This site on Probable N-acetyltransferase 14, a bacterial protein, poses a problem of mixed chemistry. Aromatic and aliphatic side chains lie beside arginines, histidines and acidic groups, so a partner has to cover greasy surface without stranding charges away from water. All structures and binding changes described here come from a computational model's assessment of predicted interfaces, not from measurement.

Target: MLTFECISQFPRGTLADHLADAYSFSADCRTYWAQDWREYDDFFFAHPRIADRCGFVTVLDGMPVGHITWDPRSAPDLVILGHNCIRTAYKGQGLGKAQLQEAIRRIRMTGARRITVTTNALLLPAQRNYEGAGFIRQGERENTETPFAGSYIDYELML

Starting binder: MKDDFFEGGMSVEEYIKFIYEEFKEKGAPSEAFKELKAVANEDISEEEKVNKLDNLALKYAMSF

Here is the predicted structure of the unmutated complex.
């Protein structure tokens, strides 16, 4: 059974652990972002009402398999997707698509006019999921400052 | 009296201190500290104060 649960119901570290797993292919990326992921996780677990309003954990048969968050500070004009990941062991089962669709559903219910997201040119499954959900590619930007070599790809969904 | 609005068990006073330390660590602008002090000193319910504290933390959040 697939459910989408409040972040505040999970242990501190859950969000950072998902991100570290998503970058299990690159020790350089994990080293580079480890502190950012800790700060992100710390913020959401220290502010549970914000976490529960602006994201969720995806649960399959009682097991947390991923999470997504979004930044509502420019609502209702714009909501910006934050981190969006599925644990490596659970990839390839349509869970990323289901997670994204539930986030869009919740954001739409808030009255937001559009959603944007930035991903990486090397993350082809994520690009397919955004395009499959109706996001339109807006452009590509150079990425010279991170150890993950792909360009940034910007997407927009009008609601 | 203790408010149970936090799943983590943090009191309003602890939450104010926590936000203060967050602002210090991230180098928040002086306006953030002024807003925090103003919320801390308001004569309002604990529930309303928590809502204002949440909005303040979100306003100055550095990452999503």
């Amino acid at each position: 059974m697939l459910t989408f649960e409040c972040i505040s119901q999970f242990p501190r570290g859950t969000l950072a652990d998902h991100l570290a797993d998503a970058y299990s292919f690159s020790a350089d990326c994990r080293t580079y972002w480890a502190q950012d992921w800790r700060e992100y996780d710390d913020f959401f677990f220290a502010h549970p009402r914000i976490a529960d309003r602006c994201g969720f954990v995806t649960v399959l048969d009682g097991m947390p398999v991923g999470h997504i968050t979004w930044d509502p500070r420019s609502a209702p004009d714009l909501v910006i997707l934050g981190h969006n990941c599925i644990r490596t062991a659970y990839k390839g089962q349509g869970l990323g698509k289901a997670q994204l669709q539930e986030a869009i559903r919740r954001i739409r219910m808030t009255g937001a006019r559009r959603i944007t997201v930035t991903t990486n040119a090397l993350l082809l499954p994520a690009q397919r999921n955004y395009e499959g959900a109706g996001f339109i590619r807006q452009g590509e930007r150079e990425n010279t400052e991170t150890p993950f070599a792909g360009s940034y790809i910007d997407y927009e969904l009008m609601l | 009296m203790k408010d149970d609005f936090f799943e983590g068990g943090m009191s309003v006073e602890e939450y104010i201190k926590f936000i203060y330390e967050e602002f210090k660590e991230k180098g928040a602008p002086s306006e953030a500290f002024k807003e925090l002090k103003a919320v801390a000193n308001e004569d309002i319910s604990e529930e309303e104060k928590v809502n204002k504290l949440d909005n303040l933390a979100l306003k100055y959040a550095m990452s999503f």

The 64-residue minibinder meets the target through helices 1 and 3 and its terminal loops. Each mutant is built on, and compared with, the best design so far. Replacements are always in the binder, and target residues are marked as such.

The first mutant combines p.Ala57Arg and p.Phe64Leu. Ala57, in helix 3, rests against target His47, while the terminal Phe64 covers target Phe44 and Trp70 through Arg73. The modelled interaction gets much weaker, and no reliable pose emerges. Arginine may crowd a tight spot, or leucine may cover too little.

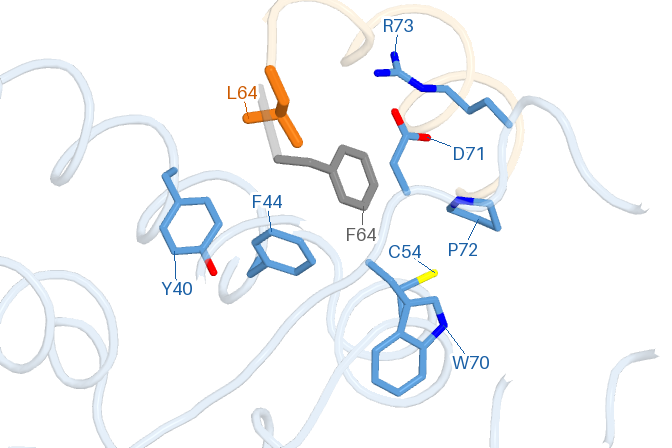
The p.Phe64Leu replacement, overlaid on the earlier pose near target Phe44 and Trp70, with the old side chain gray, the new orange and target residues blue. In every panel, a dashed line is a polar contact in that particular model; only those that persist from model to model count as bonds in the text.

Next come p.Val50Pro and p.Tyr60Phe, both in helix 3. Val50 leans on target Arg49; Tyr60 has no lasting contact. The modelled interaction weakens. Pro50 only grazes Arg49, Phe60 stays uninvolved, and Phe18 picks up target His47. Proline, lacking an amide hydrogen, may disturb the helix.

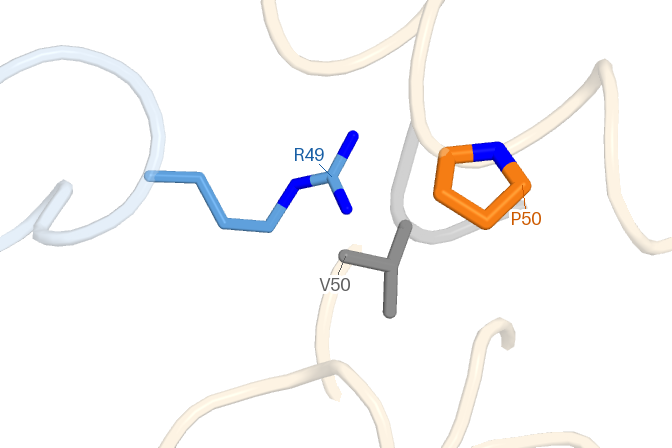
The p.Val50Pro replacement beside target Arg49.

With p.Lys59Arg and p.Ala61Lys, the changes fall on a lysine that brushes target Arg73 and an alanine that touches target Phe43 and has a backbone hydrogen bond to Arg73. A far weaker modelled interaction results, with uncertain placement. A long cation at 61 plausibly fits poorly between a ring and another cation.

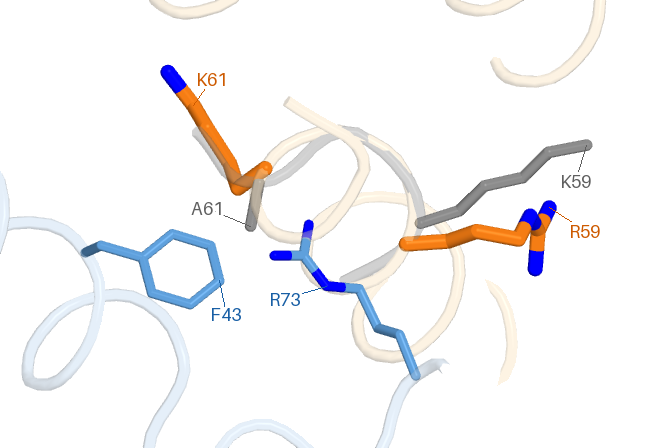
The p.Ala61Lys and p.Lys59Arg replacements, overlaid on the earlier pose near target Phe43 and Arg73.

The pair p.Glu22Gln and p.Ala57Ser alters neighbours of target His47, to which Glu22 in helix 1 hydrogen-bonds. The modelled interaction is much weaker, and the binder finds no dependable position. Glutamine may be a poorer acceptor, or serine too polar for its surroundings.

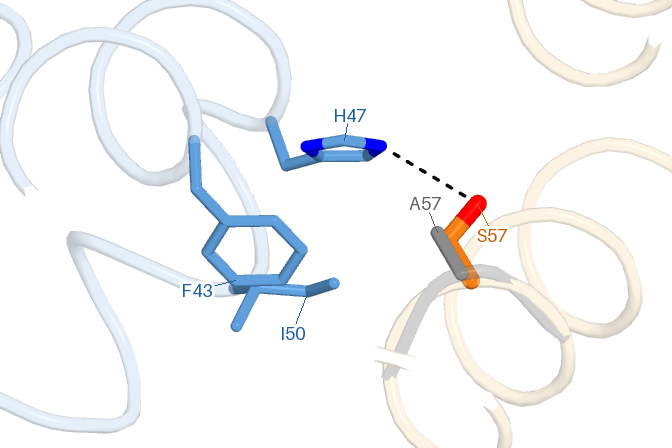
The p.Ala57Ser replacement among target Phe43, His47 and Ile50.

In p.Glu22Leu with p.Tyr60Phe, the same hydrogen-bonding glutamate changes alongside the noncontacting tyrosine. The modelled interaction weakens sharply, leaving the pose unresolved. Both Glu22 mutants remove the carboxylate, suggesting that it matters, although neither changes it alone.

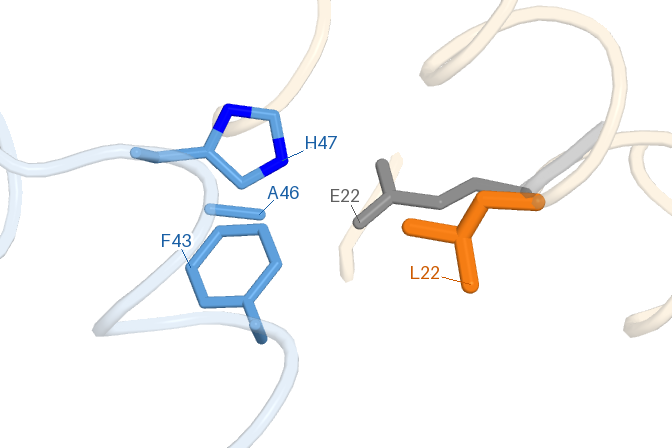
The p.Glu22Leu replacement, overlaid on the earlier pose near target Ala46 and His47.

Another mutant carries p.Asp54Tyr and p.Phe64Met. Asp54, in helix 3, forms a salt bridge with target Arg49 and touches target Ile50; Phe64 lies against target Phe44 and Trp70. The modelled interaction becomes far weaker. No trustworthy pose remains to separate the loss of a charge pair from the loss of the terminal ring.

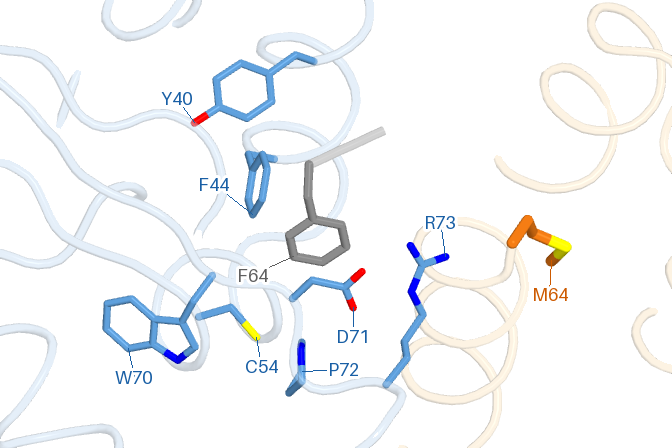
The p.Phe64Met replacement, overlaid on the earlier pose near target Phe44, Trp70 and Arg73.

The replacements p.Ile19Phe and p.Val50His affect a helix 1 residue that skims target His47 and the valine against target Arg49. Here the modelled interaction is much weaker, without a settled pose. Either ring might be too bulky for the space available.

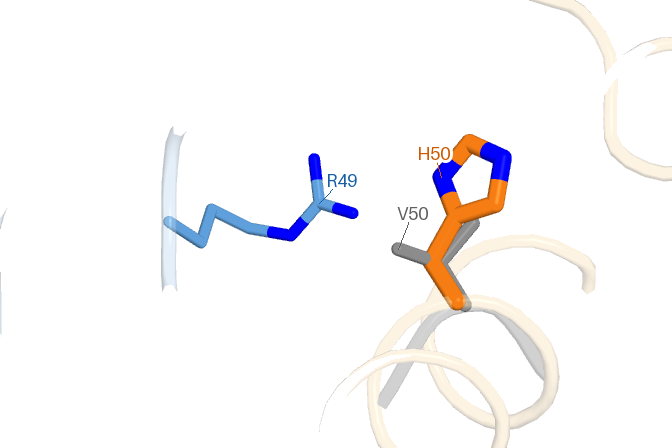
The p.Val50His replacement, overlaid on the earlier pose beside target Arg49.

Both p.Val50Tyr and p.Asp54Ala change residues that contact target Arg49. The modelled interaction gets weaker, and the binder's placement is doubtful. Alanine cannot form the salt bridge, a possible cost shared with the earlier tyrosine at 54.

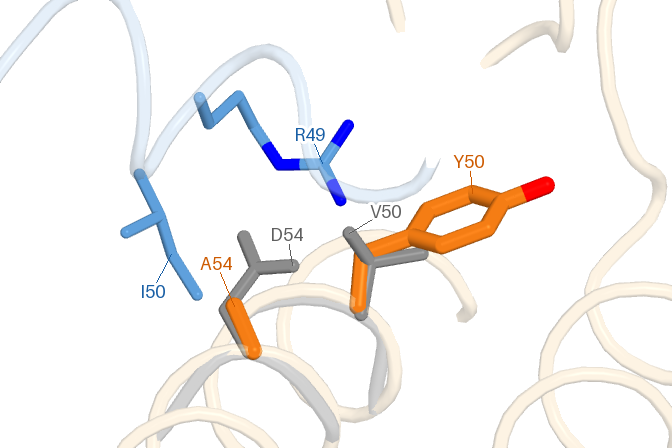
The p.Asp54Ala and p.Val50Tyr replacements, overlaid on the earlier pose near target Arg49 and Ile50.

Then p.Asn51Asp joins p.Ala61Val. Asn51, in helix 3, has no persistent partner, while Ala61 meets target Phe43 and Arg73. The modelled interaction gets stronger, making this the best design so far, with both replacements carried forward. Asp51 makes no steady contact; Val61 keeps Phe43 but drops the backbone bond to Arg73. Met62 now reaches both, Lys26 forms a salt bridge with target Glu39, and Phe64 leaves target Pro72. Valine may fill the nonpolar space better, though its share is not isolated.

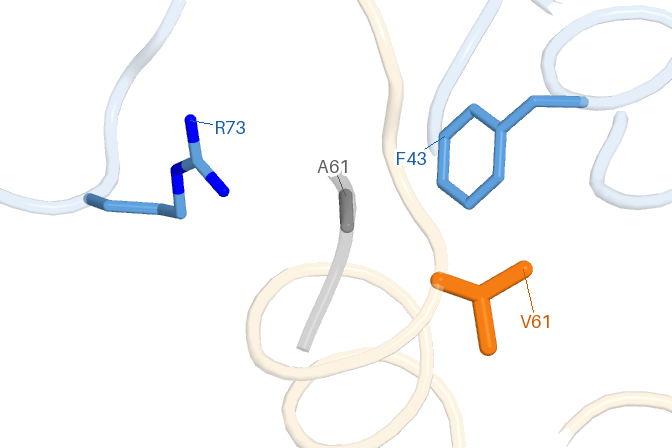
The p.Ala61Val replacement beside target Phe43 and Arg73.

Two loop replacements follow, p.Asp4Arg and p.Met62Lys. Asp4 has no regular contact, whereas Met62 nestles against target Phe43, Phe44 and Arg73. The modelled interaction weakens. Arg4 finds no partner, and Lys62 keeps Phe43 but trades the others for target Asp71. A charged tip probably suits this aromatic patch less than methionine does.

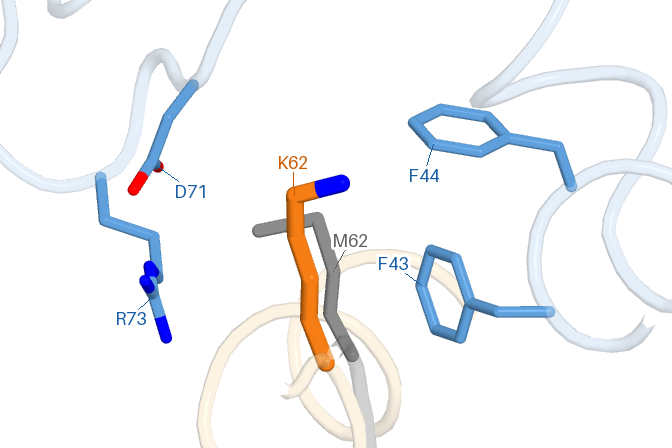
The p.Met62Lys replacement among target Phe43, Phe44, Asp71 and Arg73.

Pairing p.Asn55Leu with p.Met62Leu changes a helix 3 residue that grazes target Arg53 and the methionine on the target's phenylalanines. A much weaker modelled interaction follows, with no credible pose. If position 62 is responsible, hydrophobicity alone is insufficient, and methionine's flexible, unbranched shape may count.

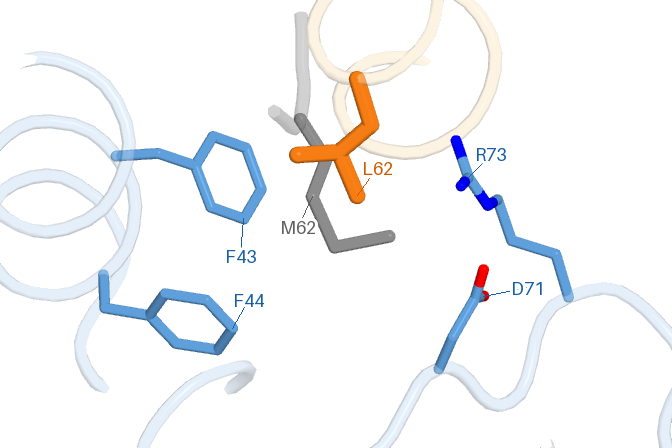
The p.Met62Leu replacement, overlaid on the earlier pose near target Phe43 and Phe44.

In p.Phe6Leu with p.Met62Phe, the old loop residues lightly touch target Pro48 and cover target Phe43, Phe44 and Arg73, respectively. The modelled interaction is weaker. Leu6 disengages and Ala57 leaves target His47, yet Phe62 retains methionine's partners and adds a backbone hydrogen bond to Arg73. The contacts offer no clear explanation.

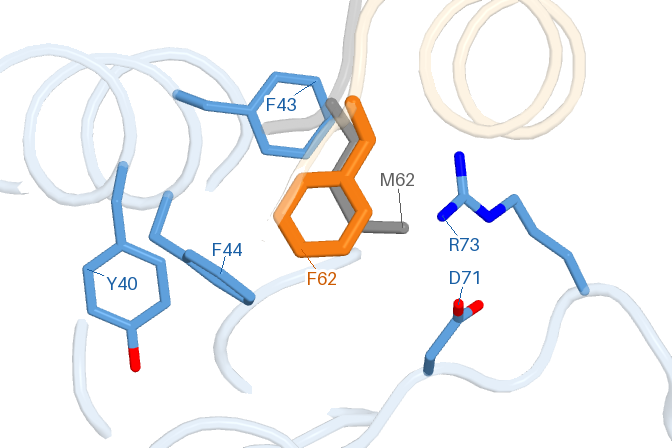
The p.Met62Phe replacement among target Phe43, Phe44 and Arg73.

Within helix 3, p.Lys49Arg changes a noncontacting residue and p.Ala57Val the alanine on target His47. The modelled interaction is essentially unchanged, and neither is kept. The binder's new arginine has no steady partner. Val57 adds target Phe43 and Ile50, but Tyr15 loses His47 and the Lys26 salt bridge opens, so gains and losses may cancel.

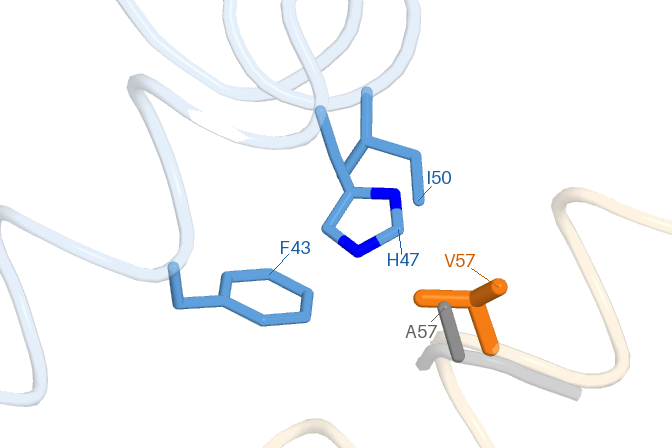
The p.Ala57Val replacement among target Phe43, His47 and Ile50.

The combination of p.Lys26Trp and p.Val61Ile replaces the helix 1 lysine paired with target Glu39 and the valine on target Phe43. The modelled interaction weakens greatly, and the pose becomes unreliable. Both side chains are bulkier, so crowding is a possible cause.

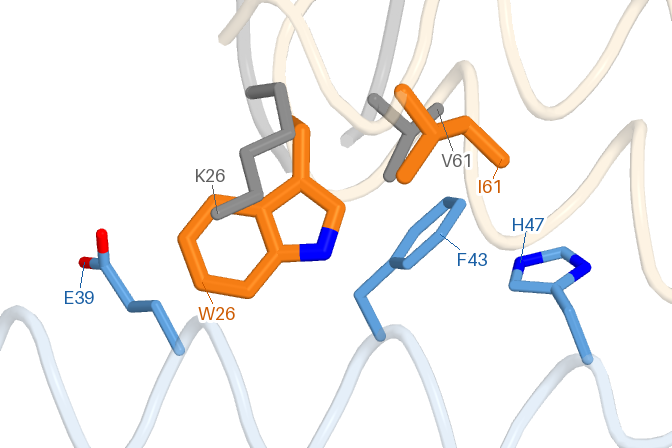
The p.Val61Ile and p.Lys26Trp replacements near target Glu39, Phe43 and His47.

Next, p.Glu25Ser accompanies p.Leu58Ile. Glu25, in helix 1, has no stable contact; Leu58, in helix 3, sits against target Ile50, Pro72 and Arg73. The modelled interaction gets much stronger, and both enter the best design so far. Ser25 stays free and Ile58 keeps the same partners. Backbone hydrogen bonds appear from Phe5 to target Arg49 and from Phe64 to target His83, while Ala57 shifts from target His47 to Phe43 and Met62 stops packing against Arg73. Isoleucine's branching may reseat the binder, but serine could also contribute.

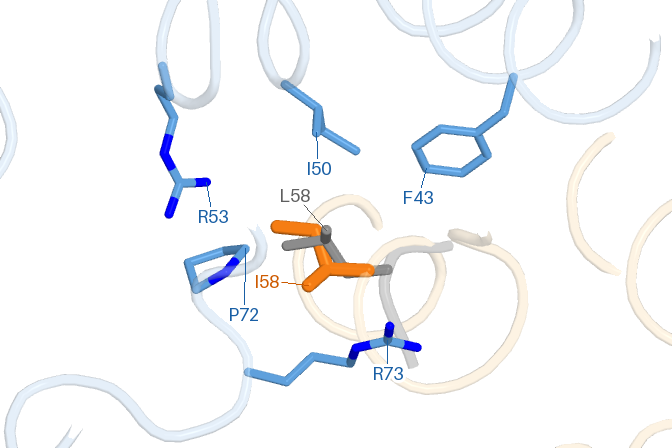
The p.Leu58Ile replacement among target Ile50, Pro72 and Arg73.

With p.Glu7Asp and p.Lys26Ile, the mutant alters a loop residue skimming target Pro48 and the lysine bridging to target Glu39. The modelled interaction holds about level, and neither is adopted. Both new residues lack steady contacts, suggesting that this salt bridge is dispensable.

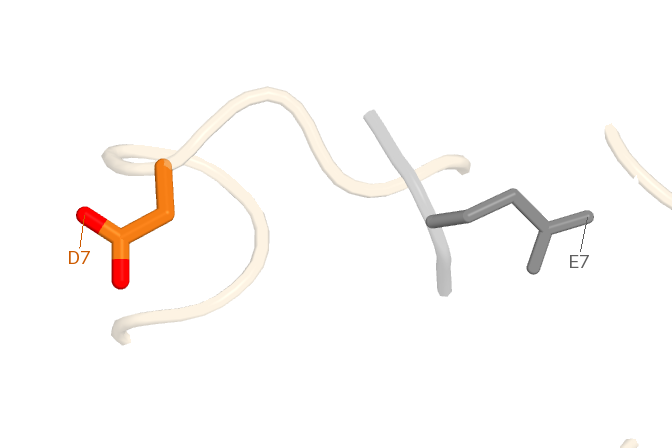
The p.Glu7Asp replacement, with the old binder overlaid on the new pose and no target residue near enough to draw.

The replacements p.Glu7Phe and p.Phe64Ile change that same glutamate near target Pro48 and the terminal ring, now against target Tyr40, Phe44, Thr69, Trp70, Asp71 and Gly82. The modelled interaction is far weaker. Phe7 settles on Pro48 and Phe6 on target Arg49, but Phe5 loses its backbone bond, and Ile64 gives up Phe44 and the bond to target His83. As with leucine and methionine, an aliphatic chain may be unable to stand in for the ring.

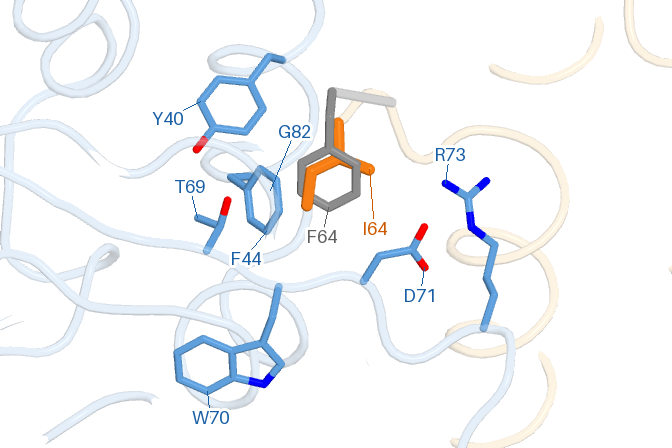
The p.Phe64Ile replacement among target Tyr40, Phe44 and Trp70.

In p.Lys26Gln with p.Lys59Met, one old lysine pairs with target Glu39 and the other just reaches target Arg73. The modelled interaction gets much weaker. Gln26 has no steady partner and Met59 remains marginal. Ala57 leaves target Phe43, Met62 exchanges target Phe44 for Asp71, and the Phe64 backbone bond moves from target His83 to Arg73. Since Ile26 also lacks the salt bridge at no evident cost, this rearrangement is the likelier cause.

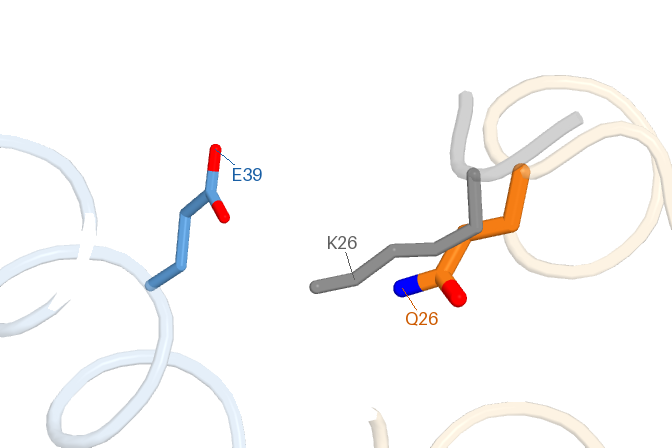
The p.Lys26Gln replacement near target Glu39.

The best design overall carries p.Glu25Ser, p.Asn51Asp, p.Leu58Ile and p.Ala61Val. Its modelled interaction is much stronger than at the start, and its interface is confidently predicted.

Final binder: MKDDFFEGGMSVEEYIKFIYEEFKSKGAPSEAFKELKAVANEDISEEEKVDKLDNLAIKYVMSF

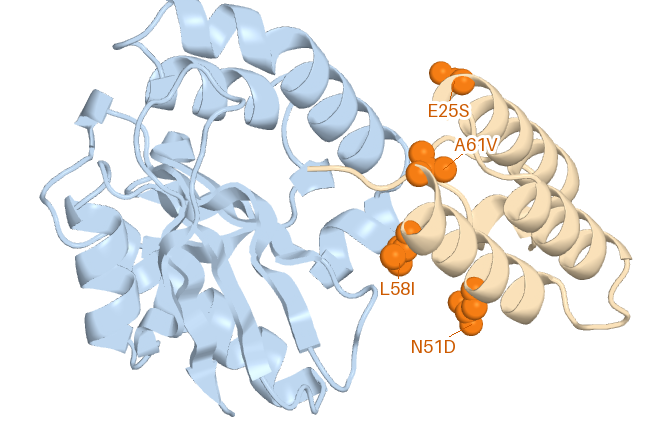
The final complex, with the target pale blue, the binder pale orange and side chains differing from the start as orange spheres.

For this target, the predictions favor close nonpolar packing flanked by polar anchors, though paired replacements leave individual contributions uncertain. The binder's tail needs to cover the aromatic patch, with flexible Met62 on target Phe43 and Phe44 and the Phe64 ring among target Tyr40, Phe44 and Trp70. Helix 3 does best with small nonpolar residues at 57 and 61 against target Phe43, isoleucine at 58 against target Ile50, Pro72 and Arg73, and Val50 with acidic Asp54 at target Arg49. In helix 1, Tyr15 and Glu22 hydrogen-bond to target His47, while the Lys26 salt bridge appears optional. The predictions argue against long cations at 57, 61 or 62, proline or rings at 50, removing the carboxylates at 22 or 54, and aliphatic substitutes at 64.